Biochemist: The target is a cysteine peptidase family C39 domain-containing protein from Eubacteriales, possibly just one domain of it.

Its sequence: MTIDYKGALSVKAGPLLLRRYILKISLILQEYPYECGVACLAMIGAFHGKSIKLEEYRKLFNCPTQRQSFDDICKAAAKISLETTGIKIKELKDSLIFPCIGQLEITEGSLHFVVIYSVGENIVIADPARGLRQIPNDIFNKIFTGNVLLFRVKT

The starting design, a 93-residue minibinder: MSNPFDNKMFALLLKDEDFQDIFIKMFEKVSKSKDPDKTFDKLYKKYSKKLKKIDKKVRKKNNFKKPLSKNFKEFFKEQIKMYMLILEQQLKQ

How does the binder sit?

Structural biologist: Its second helix lies against the target helix bearing Leu18, Arg19 and Ile22. Its fourth helix covers target residues including Tyr21, Ile25, Val124 and Leu132, with its polar end near Asp94 and Phe98. The first and third helices add smaller contacts. Every structure and outcome here comes from computer prediction, with nothing measured in an assay.

Biochemist: What happens when the first trial changes the binder's phenylalanine 23 to glutamate?

Structural biologist: Computed binding goes down. Phe23, in the second helix, rests against the target's Ile22, which glutamate only grazes. Binder residues Pro36 and Glu78 also lose contact with the target's N-terminus. A charge is probably unwelcome beside this hydrophobic side chain.

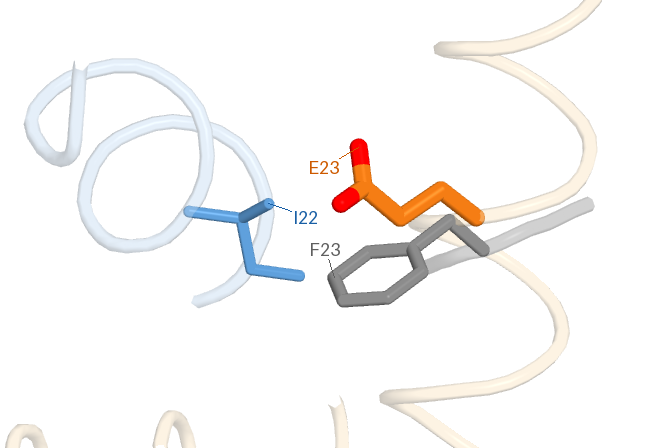
Phenylalanine 23 to glutamate beside target Ile22, with the old side chain gray, the new one orange and target residues blue. Throughout, dashed lines are the polar contacts of just the one model drawn; the text goes by what most predictions agree on, which may be fewer bonds.

Biochemist: And methionine 82 to leucine, in the fourth helix?

Structural biologist: It scores level with the parent sequence, the best design so far. Both side chains lie across the target's Val124, Leu132, Arg133 and Gln134, so leucine seems an equivalent hydrophobic cover for these strands.

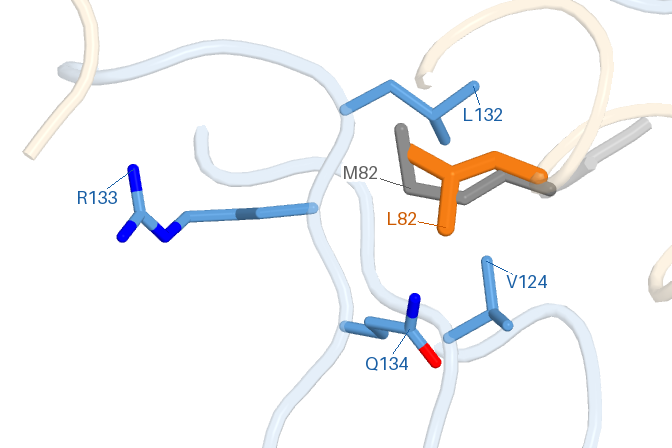
Methionine 82 to leucine, with target Val124, Leu132, Arg133 and Gln134.

Biochemist: What about methionine 82 to tyrosine?

Structural biologist: Computed binding hardly moves. The ring keeps the other target partners but gives up Val124. Nearby, the binder's Tyr83 gains a hydrogen bond to the backbone of target Ile25, while its Ile86 loses target Leu132. These shifts may cancel, and Met82 stays.

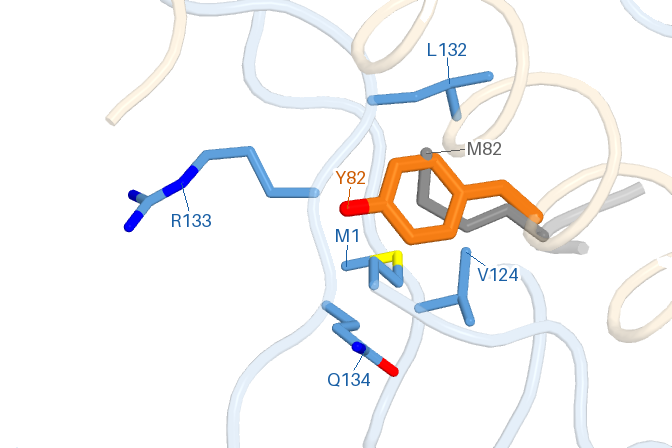
Methionine 82 to tyrosine, with target Met1, Val124, Leu132, Arg133 and Gln134.

Biochemist: Next door, how does tyrosine 83 to leucine fare?

Structural biologist: It scores below the parent sequence. Tyr83 spans the target's Ile22, Ile25 and Leu132, bridging a helix, a loop and a strand. Leucine reaches only Ile25, and is probably too small to fill that space.

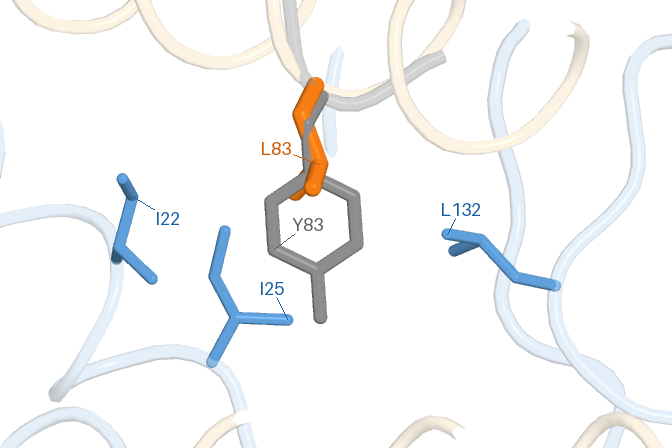
Tyrosine 83 to leucine, with target Ile22, Ile25 and Leu132.

Biochemist: And tyrosine 83 to phenylalanine?

Structural biologist: Computed binding goes up, and this becomes the parent sequence. The ring still meets the target's Ile22, Ile25 and Leu132, so the contacts alone don't explain the gain. Plausibly, removing the hydroxyl avoids burying a polar group among hydrocarbon side chains.

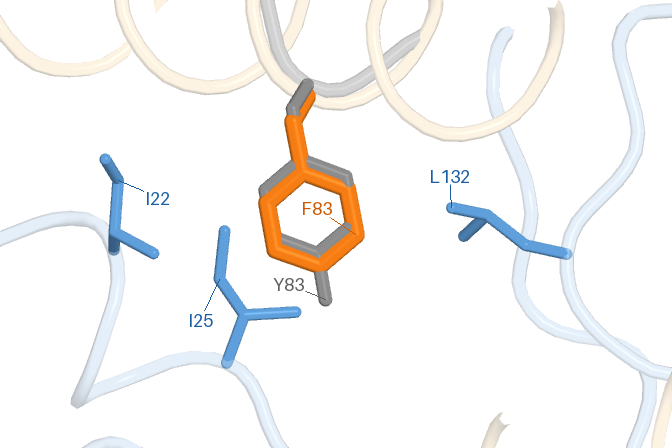
Tyrosine 83 to phenylalanine, with target Ile22, Ile25 and Leu132.

Biochemist: With Phe83 in place, what does glutamine 89 to phenylalanine do?

Structural biologist: The score is about the same. Gln89, late in the fourth helix, hydrogen-bonds to the target's Asp94 and the Val119 backbone, and touches Phe98 and Ser118. Phenylalanine contacts the same residues without those bonds. Elsewhere, the binder gains contact with target Tyr5, Leu9 and Ser10 but loosens around Leu27 and Leu132. It looks like an even trade, so Gln89 remains.

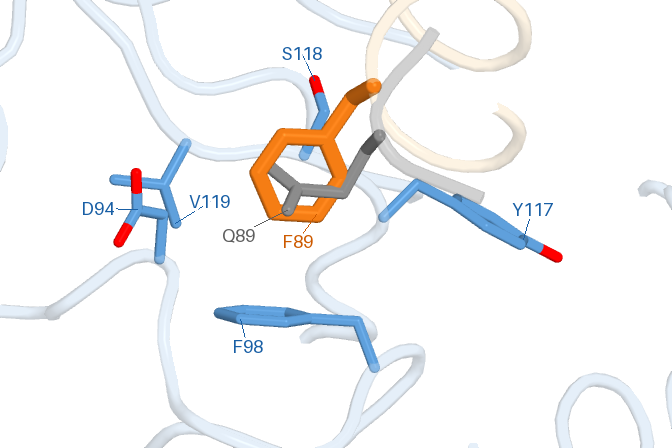
Glutamine 89 to phenylalanine, with target Asp94, Phe98, Tyr117, Ser118 and Val119.

Biochemist: Back in the second helix, what about phenylalanine 23 to methionine?

Structural biologist: It matches the parent sequence, although methionine gives up the target's Ile22 and finds no lasting partner. That suggests glutamate's charge mattered more than the lost contact in the earlier trial. Phe23 is kept.

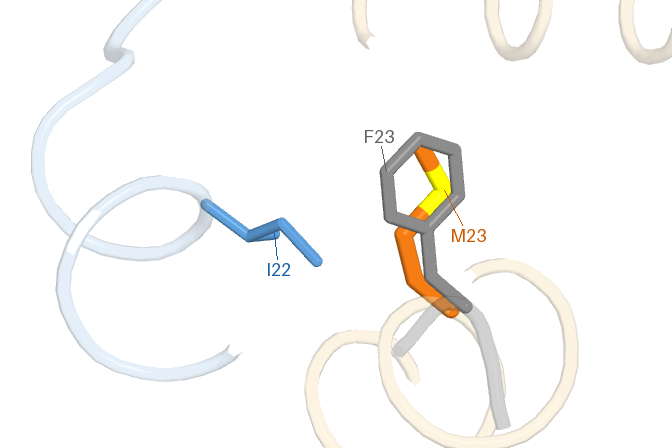
Phenylalanine 23 to methionine, with target Ile22.

Biochemist: How about isoleucine 24 to aspartate?

Structural biologist: That lowers computed binding. Ile24 nestles against Arg19, Ile22 and Leu23 on the target helix. Aspartate forms a salt bridge with Arg19 but abandons the other residues, and the ion pair apparently cannot repay the lost hydrophobic contact.

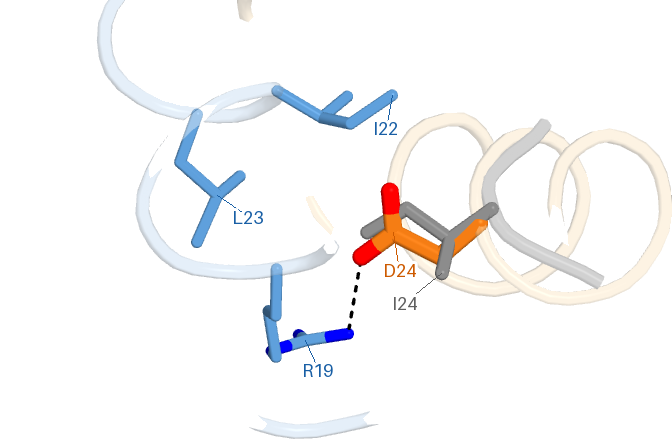
Isoleucine 24 to aspartate, with target Arg19, Ile22 and Leu23.

Biochemist: Near the binder's C-terminus, what comes of lysine 92 to tyrosine?

Structural biologist: Computed binding is essentially unchanged. The lysine's salt bridge to target Asp94 disappears, and tyrosine makes no consistent contact in its place. The bridge may add little, as is common for exposed ion pairs. Lys92 stays.

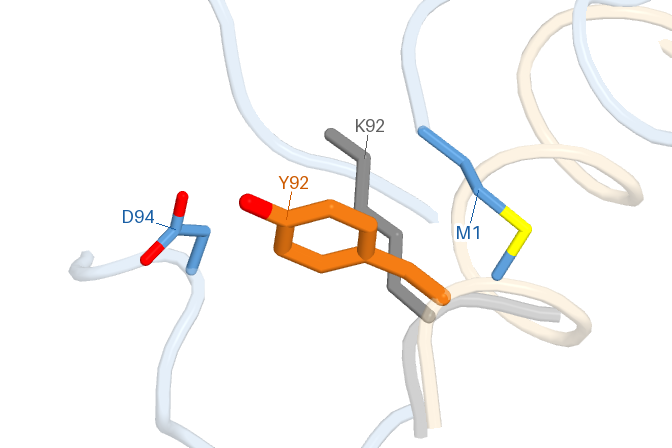
Lysine 92 to tyrosine, with target Met1 and Asp94.

Biochemist: In the first helix, what about asparagine 7 to phenylalanine?

Structural biologist: It scores neither above nor below the parent sequence. Asn7 touches the target's Arg130 and Gly131 and hydrogen-bonds to the Arg130 backbone. Phenylalanine drops that bond but extends the contact to Leu29 and Ala129, perhaps just compensating. The substitution is not adopted.

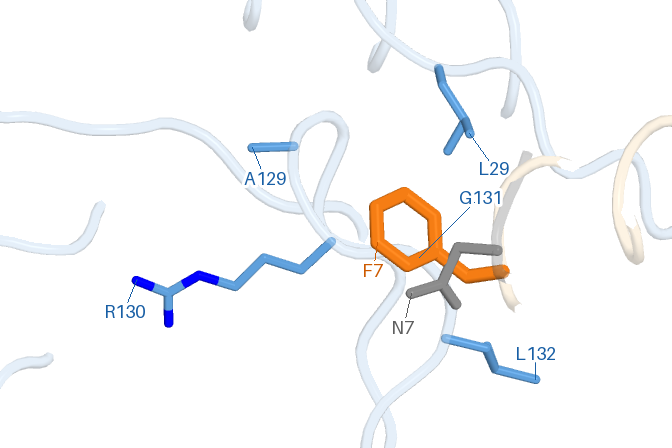
Asparagine 7 to phenylalanine, with target Leu29, Ala129, Arg130, Gly131 and Leu132.

Biochemist: And glutamate 28 to tryptophan?

Structural biologist: Computed binding holds steady. From the second helix, Glu28 leans on the target's Pro15 and Leu18. Tryptophan also spreads over Ala13 and Gly14, but the wider footprint brings no evident benefit.

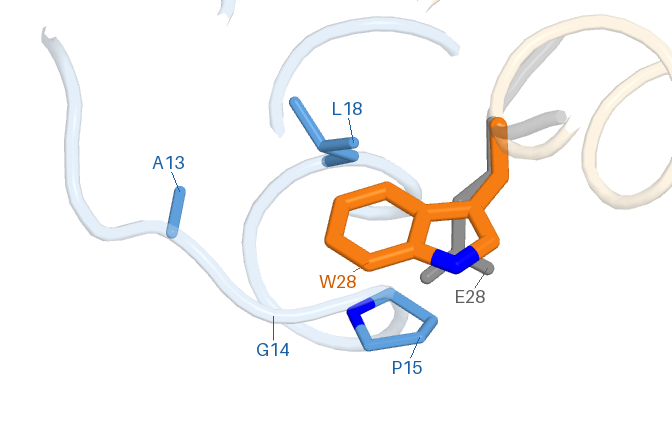
Glutamate 28 to tryptophan, with target Ala13, Gly14, Pro15 and Leu18.

Biochemist: What about a smaller side chain, glutamate 28 to threonine?

Structural biologist: Again the score is comparable. Threonine keeps the target's Leu18 and lets go of Pro15. The position seems fairly indifferent to size and charge, and Glu28 remains.

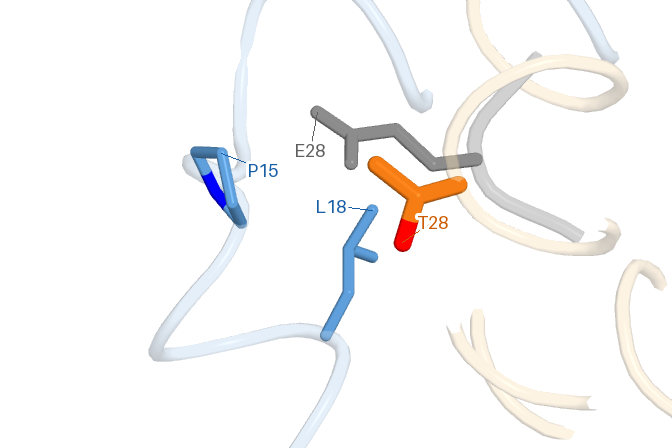
Glutamate 28 to threonine, with target Pro15 and Leu18.

Biochemist: In the fourth helix, how does leucine 85 to isoleucine do?

Structural biologist: There is no real change in computed binding. Either isomer sits against the target's Val124. The binder's Leu91 picks up target Val11, while its Gln89 loses the hydrogen bond to the Val119 backbone. The branching seems unimportant, and Leu85 is retained.

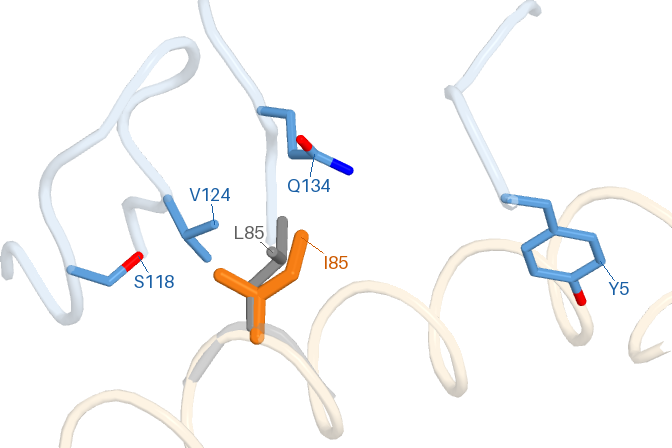
Leucine 85 to isoleucine, with target Tyr5, Ser118, Val124 and Gln134.

Biochemist: What does asparagine 7 to valine give?

Structural biologist: It scores above the parent sequence and replaces it. Valine gives up the backbone hydrogen bond and the contact with target Gly131, keeps Arg130 and gains Leu29. Elsewhere, the binder's Phe10 and Leu14 slip off target Leu27, and its Ile86 off Leu132. Phenylalanine also reached Leu29 without benefit, so valine's compact shape may be what suits this spot.

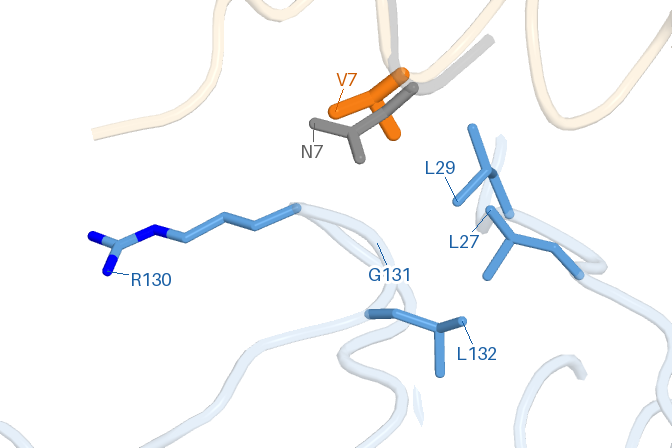
Asparagine 7 to valine, with target Leu27, Leu29, Arg130, Gly131 and Leu132.

Biochemist: And from there, valine 7 to leucine?

Structural biologist: Computed binding falls sharply, so Val7 stays. Leucine keeps the target's Leu29 and Arg130 and adds Gly131, which doesn't account for such a drop. Precise shape may matter, but bulk alone is a poor explanation, since the larger phenylalanine did as well as asparagine.

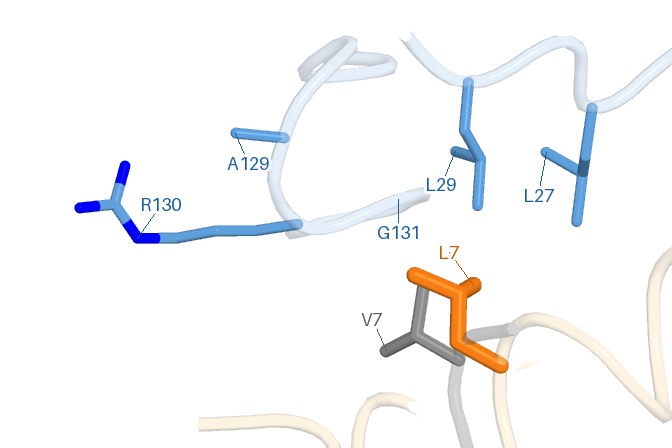
Valine 7 to leucine, with target Leu27, Leu29, Ala129, Arg130 and Gly131.

Biochemist: Which design comes out best overall?

Structural biologist: The one combining tyrosine 83 to phenylalanine with asparagine 7 to valine. Its computed binding is far above the starting design's, and its interface is predicted with confidence.

Its sequence: MSNPFDVKMFALLLKDEDFQDIFIKMFEKVSKSKDPDKTFDKLYKKYSKKLKKIDKKVRKKNNFKKPLSKNFKEFFKEQIKMFMLILEQQLKQ

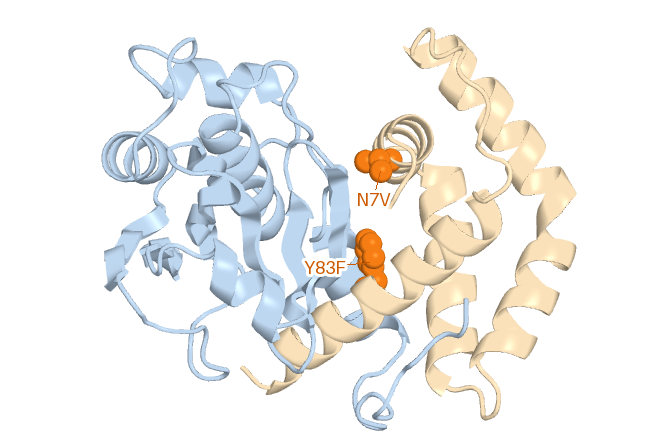
The final complex, with the target pale blue, the binder pale orange and the side chains that differ from the start as orange spheres.

Biochemist: So what does this target want from a binder?

Structural biologist: The predictions favor well-fitted hydrophobic side chains along the target helix and the neighboring loop and strands. At binder position 83, they favor phenylalanine, bridging target Ile22, Ile25 and Leu132. At 7, they favor valine against Leu29 and Arg130. Position 24 does better with isoleucine, against Arg19, Ile22 and Leu23, than with a salt-bridging aspartate, and 23 accepts nonpolar phenylalanine or methionine.

Binder positions 28, 82, 85, 89 and 92 tolerate the substitutions tried. Phe27, Ile86, Leu87 and Gln90 also line the modelled interface, but are untested. The predictions argue against acidic residues at 23 and 24, leucine at 83 and especially leucine in place of Val7. Simply touching more of the target is no guarantee of higher computed binding.